Reading an antibody interface, one mutation at a time

The target is an AraC family transcriptional regulator from Streptomyces, possibly a single domain of it: MPWPWLEQWVISERLEAACRLLTSPQHAGLPVSAVAARCGFTSPSHFTRRFRATYGVTPREWRRHRTGEASRAVPEDRP

The starting binder is an antibody Fv, with heavy-chain and light-chain variable domains: VH: EVKLVESGGGLVQPGGSRKLSCAASGFTFSNYTMAWVRQAPGKGPEWVAFIMAGINKIYYADTVTGRFTISRENAKNTLYLEMSSLRSEDTAMYYCARDKGEDIPSFAYGYWGQGTSVTVSS VL: DVVMTQTPLSLPVSLGDQASISCRSSQSHLDKDIPINLHWYLQKPGQSPKLLIYKVFNRASGVPDRFSGSGSGTDFTLKISRVEAEDLGVYFCSQHLEGRWTFGGGTKLEIK

The site is mostly helical. The heavy chain meets target C19, R20 and the stretch from Y55 to R66, while the light chain meets the helix running from W5 to E16, along with R49, R50 and A53. Residues are numbered sequentially along each chain, not by an antibody scheme, and those without a chain label belong to the target. All structures and binding effects here are computed, not measured.

1. Problem: Heavy-chain I104, in CDR-H3, nestles against target C19, R20, Y55 and W62. Tell me whether I104Q affects predicted binding. Solution: It seems to: binding weakens in the model, and the starting design remains the current lead. The variant has no reliable pose from which to read contacts. A polar amide is probably a poor substitute for hydrocarbon beside two aromatic rings.

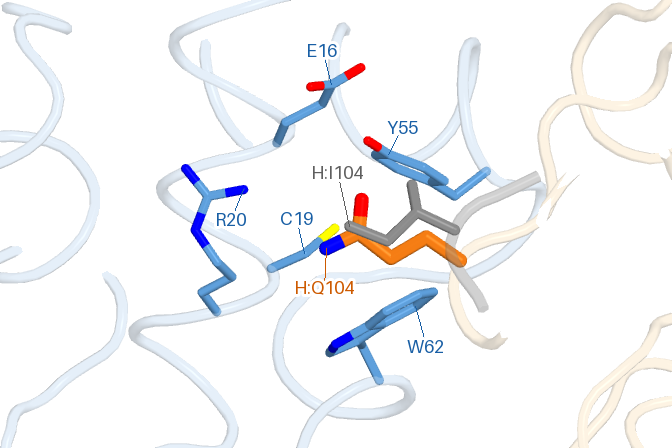
Heavy-chain I104Q near target C19, R20, Y55 and W62, with the old side chain gray, the new one orange and target residues blue. Only one of the repeated predictions is pictured each time, with dashes for its possible hydrogen bonds; only those that persist from model to model count as bonds in the text.

2. Problem: Light-chain F57, in CDR-L2, rests against target W5. Give me a call on F57L: keep, cut, or indifferent? Solution: Indifferent; predicted binding is flat, so the current lead stays. Leucine still reaches W5, which suggests that an aromatic ring offers no special advantage here.

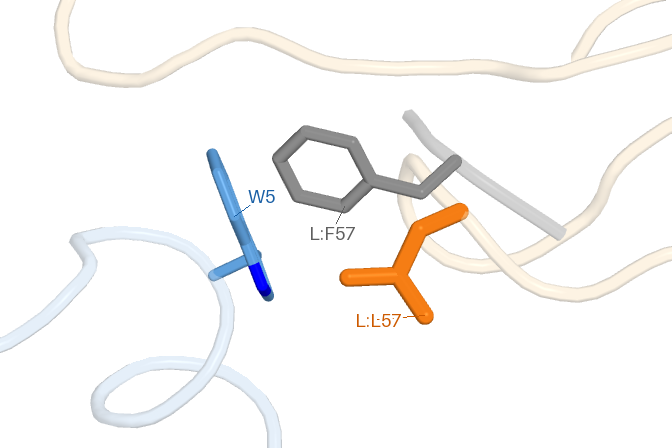
Light-chain F57L beside target W5.

3. Problem: Return to heavy-chain I104 and its neighbours, target C19, R20, Y55 and W62. Is it true, as my colleague thinks, that I104T should bind more poorly than the current lead? Solution: Yes, the prediction sides with your colleague, and isoleucine stays. Again the binder's placement is uncertain. Threonine is branched like isoleucine but shorter and polar, so this patch seems to need nonpolar bulk, which branching alone cannot supply.

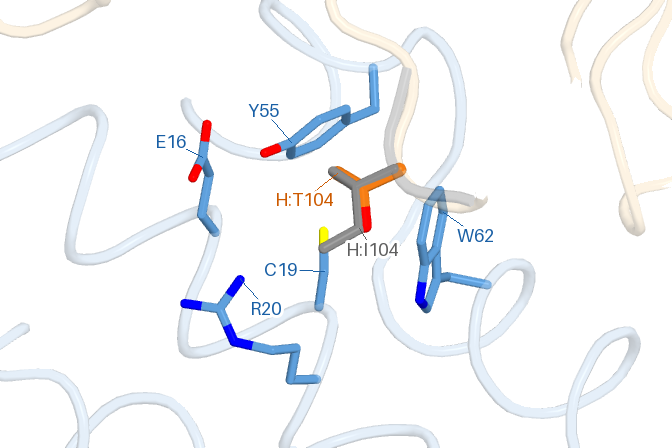
Heavy-chain I104T near target C19, R20, Y55 and W62.

4. Problem: Heavy-chain F107, in CDR-H3, leans on target Y55. Is the F107L variant predicted to bind more strongly? Solution: No, it appears comparable, and is not adopted. Leucine touches T54 instead. Elsewhere, target W5 gains contacts with light-chain I36 and V56 and a hydrogen bond to the light-chain G71 backbone. A smaller hydrophobic residue seems acceptable, although those additions may offset a local loss.

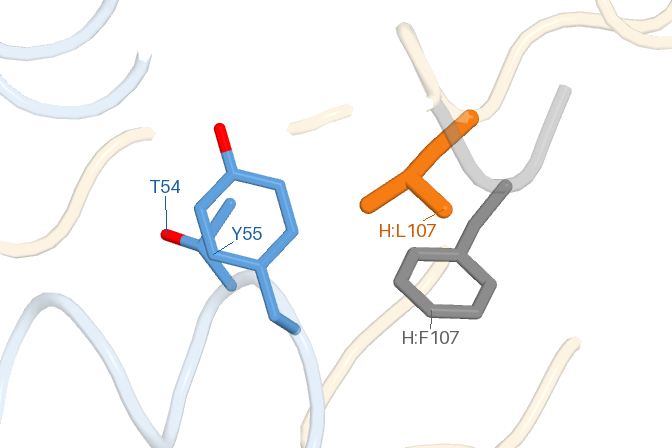
Heavy-chain F107L with target T54 and Y55.

5. Problem: The current lead still has heavy-chain F107 against target Y55. Before I put F107K on the order sheet, tell me: is it expected to hurt binding? Solution: Yes, predicted binding suffers badly, so phenylalanine stays. No dependable pose emerges. Since leucine is tolerated, the likely trouble is lysine's charge, which is costly to bury, more than the missing ring.

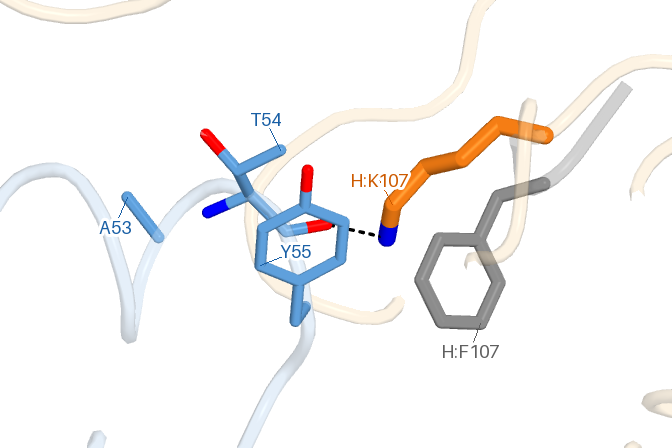
Heavy-chain F107K near target A53, T54 and Y55.

6. Problem: Light-chain E98, in CDR-L3, touches target A53 and shares a backbone-to-backbone hydrogen bond with it. Tell me whether E98Y affects predicted binding. Solution: It seems to: binding improves in the model, and this variant becomes the current lead. Tyrosine preserves both interactions and also lies against R52. A broad ring can cover an arginine side chain, and that added surface plausibly explains the gain.

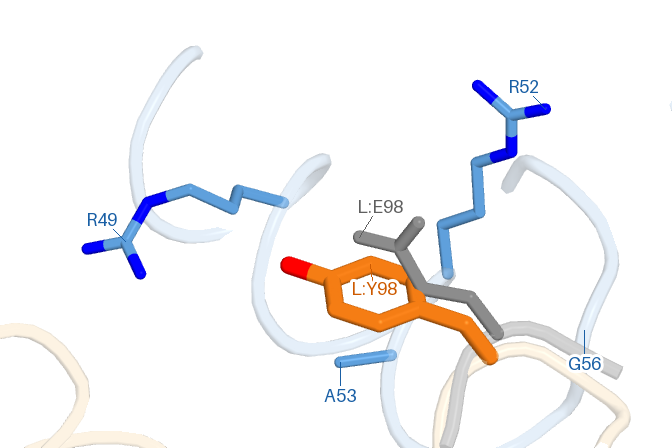
Light-chain E98Y with target R49, R52, A53 and G56.

7. Problem: Light-chain Y98 now contacts target R52 and A53, with the backbone bond to A53. Give me a call on Y98Q: keep, cut, or indifferent? Solution: Cut; predicted binding worsens. Glutamine holds on to A53 in both ways but loses R52. Like glutamate, it falls short of tyrosine, so the earlier gain probably comes from the ring and not simply from removing a negative charge.

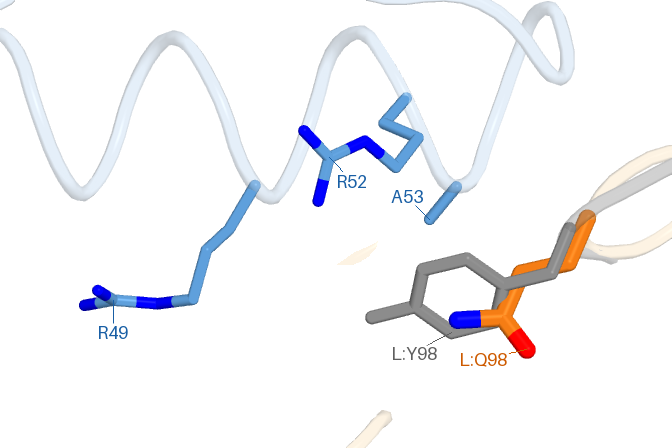
Light-chain Y98Q with target R49, R52 and A53.

8. Problem: Light-chain W101, in CDR-L3, makes no lasting contact with the target. My colleague expects W101I to bind more poorly than the current lead; what is your opinion? Solution: It is predicted to bind more strongly, and becomes the current lead, carrying E98Y along. Isoleucine makes no lasting contact either. However, light-chain H96 now touches target T54 and hydrogen-bonds to its backbone, and heavy-chain M52 reaches V57, while light-chain L97 leaves A53. The effect looks indirect: a smaller side chain may let nearby loops settle more snugly.

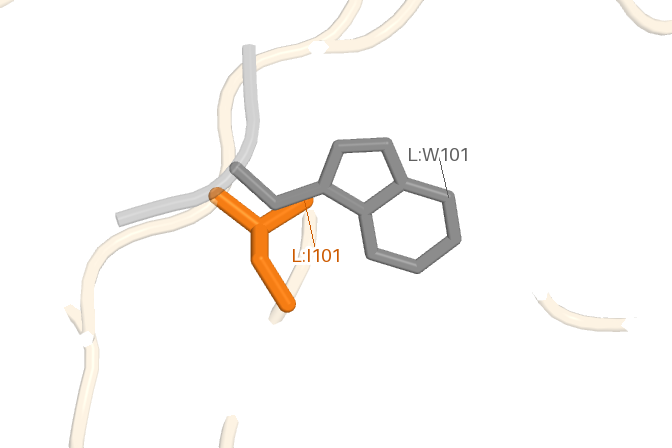
Light-chain W101I, with no target residue near enough to be drawn.

9. Problem: Heavy-chain Y59, in CDR-H2, lies against target G56 and hydrogen-bonds to its backbone. Is the Y59N variant predicted to bind more strongly? Solution: No, it appears comparable, and the current lead stands. Asparagine has no persistent target contact, and the bond from the heavy-chain A53 backbone to R66 disappears too. The contacts do not explain why these losses cost so little.

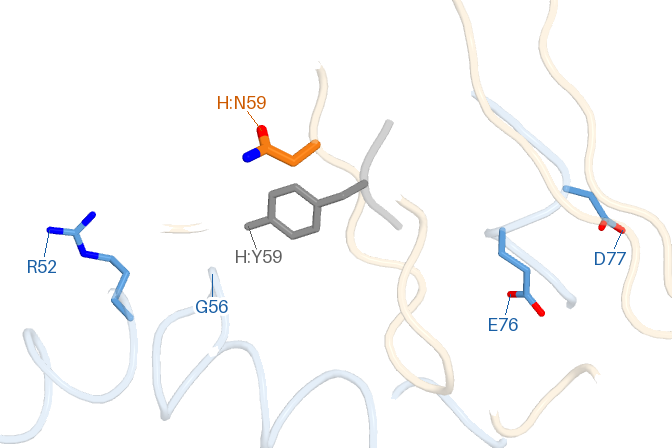
Heavy-chain Y59N with target R52, G56, E76 and D77.

10. Problem: Heavy-chain M52, in CDR-H2, fits against target V57 and W62. Before I order M52W, tell me: is it expected to hurt binding? Solution: Yes, predicted binding suffers, so methionine stays. Tryptophan keeps both contacts and adds Y55, but light-chain H96 no longer nestles against T54 and Y55. The large, rigid ring may crowd a surface that flexible methionine shares more easily.

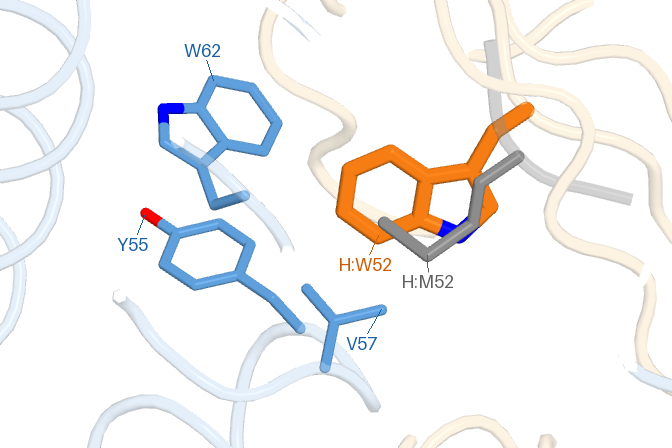
Heavy-chain M52W against target Y55, V57 and W62.

11. Problem: Heavy-chain I58, in CDR-H2, has no consistent contact with the target. Tell me whether I58K affects predicted binding. Solution: It doesn't appear to, and the mutation is left behind. Lysine only grazes D77 near the target's C-terminus. Opposite charges that meet so loosely, probably surrounded by water, may contribute little.

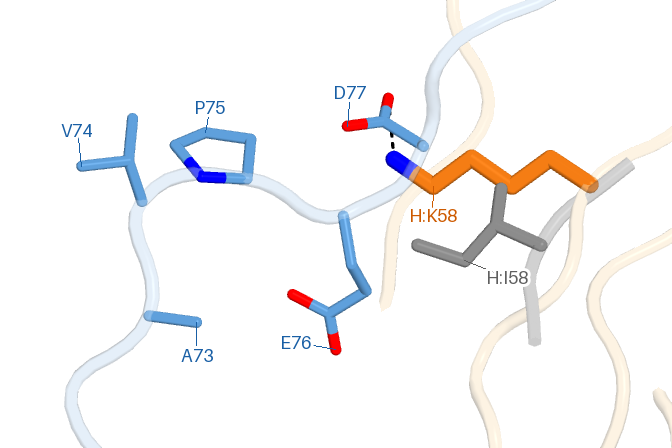
Heavy-chain I58K near target residues A73 to D77.

12. Problem: Light-chain H96, in CDR-L3, sits against target T54 and Y55 and hydrogen-bonds to the T54 backbone. Give me a call on H96R: keep, cut, or indifferent? Solution: Cut; predicted binding worsens sharply. Arginine keeps the hydrogen bond but loses the close fit against both residues. The salt bridge from light-chain D31 to R49 also goes, as do contacts from heavy-chain M52 to V57 and heavy-chain I55 to R66. New ones, from heavy-chain I55 to E61 and light-chain I36 to W5, do not compensate. A long, charged side chain seems to unsettle a spot suited to a compact ring.

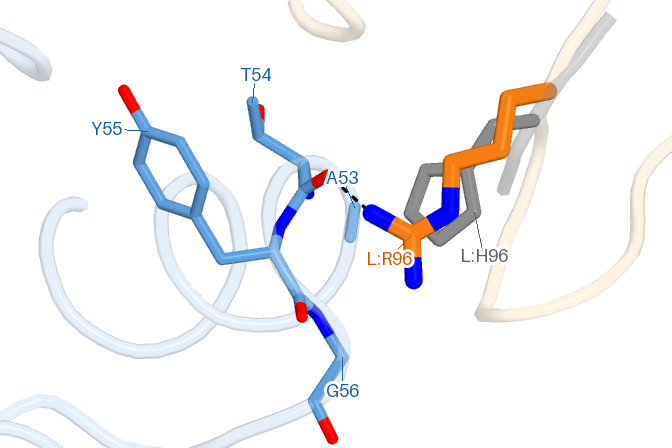
Light-chain H96R with target A53, T54, Y55 and G56.

13. Problem: Light-chain F57 still rests against target W5. Is my colleague justified in expecting F57Q to bind more poorly than the current lead? Solution: No, predicted binding is comparable, and the current lead is unchanged. Glutamine lets go of W5, and heavy-chain I55 loses touch with R66. With both leucine and glutamine tolerated, this position's contact with W5 seems to matter little.

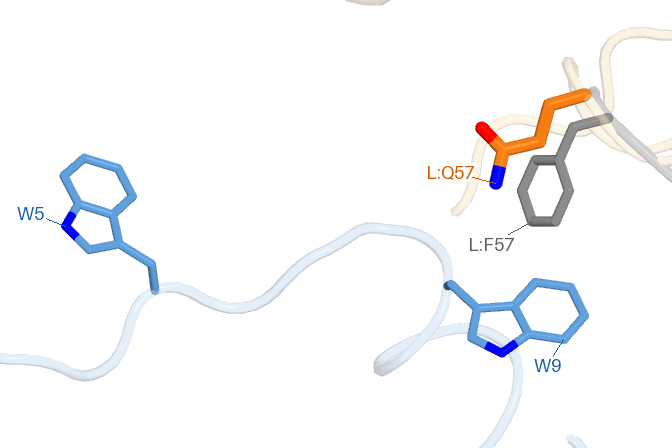
Light-chain F57Q near target W5 and W9.

14. Problem: Light-chain G99, in CDR-L3, just brushes target G56. Is the G99N variant predicted to bind more strongly? Solution: No, it appears to bind far more weakly, so glycine stays. Asparagine also only skims G56, but the binder shifts on the target, and a new hydrogen bond from light-chain K55 to S12 does not rescue it. The local contacts explain little; perhaps the loop needs glycine's small size or backbone freedom.

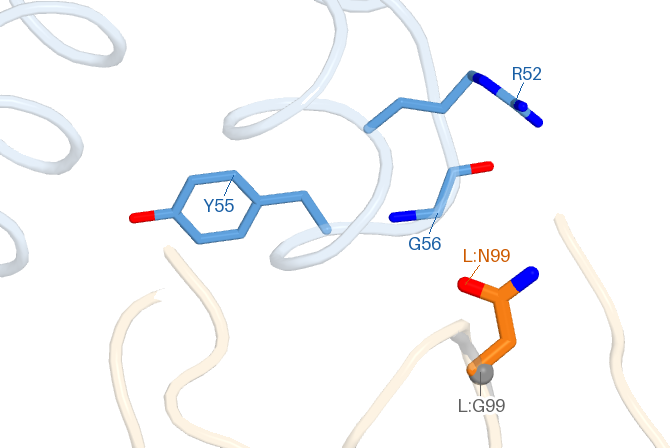
Light-chain G99N near target R52, Y55 and G56, with the old binder laid onto the new pose.

15. Problem: Heavy-chain G54, in CDR-H2, makes glancing contact with target H65 and R66. Before G54Q goes on the order sheet, is it expected to hurt binding? Solution: No, it is essentially neutral in the prediction, and is not adopted. Glutamine settles against H65, while R66 loses its bond to the heavy-chain A53 backbone and its contact with heavy-chain I55. The gain and losses may roughly cancel.

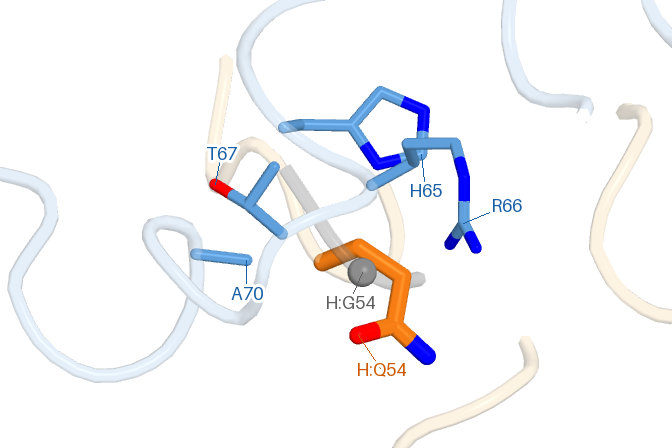
Heavy-chain G54Q with target H65, R66, T67 and A70.

The best design overall carries light-chain E98Y and W101I. Its predicted binding is far better than that of the starting design, and its modelled interface is moderately confident.

Its sequence is: VH: EVKLVESGGGLVQPGGSRKLSCAASGFTFSNYTMAWVRQAPGKGPEWVAFIMAGINKIYYADTVTGRFTISRENAKNTLYLEMSSLRSEDTAMYYCARDKGEDIPSFAYGYWGQGTSVTVSS VL: DVVMTQTPLSLPVSLGDQASISCRSSQSHLDKDIPINLHWYLQKPGQSPKLLIYKVFNRASGVPDRFSGSGSGTDFTLKISRVEAEDLGVYFCSQHLYGRITFGGGTKLEIK

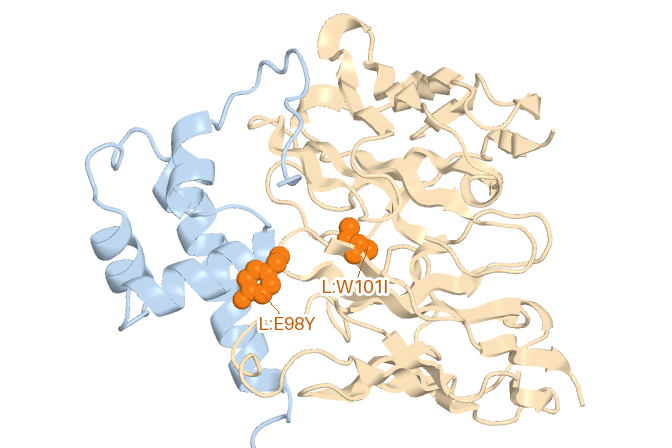
The final complex, with the target pale blue, the binder pale orange and the side chains that differ from the start as orange spheres.

For this target, the predictions favor close, largely nonpolar coverage of Y55, W62 and their neighbours. That means isoleucine at heavy-chain 104, phenylalanine or leucine at heavy-chain 107, and flexible methionine at heavy-chain 52. In CDR-L3, they favor histidine at light-chain 96 against T54 and Y55, tyrosine at 98 against R52 and A53, glycine at 99, and isoleucine over tryptophan at 101. Salt bridges from light-chain D31, D33 and K55 to target R49, R50 and E16, and from heavy-chain D103 to R66, complete the modelled interface, though those binder residues are never mutated.

Light-chain 57 and heavy-chain 54, 58 and 59 tolerate the substitutions tried without benefiting from them. The predictions argue against polar residues at heavy-chain 104, lysine at heavy-chain 107, arginine at light-chain 96, and added bulk at heavy-chain 52 or light-chain 99.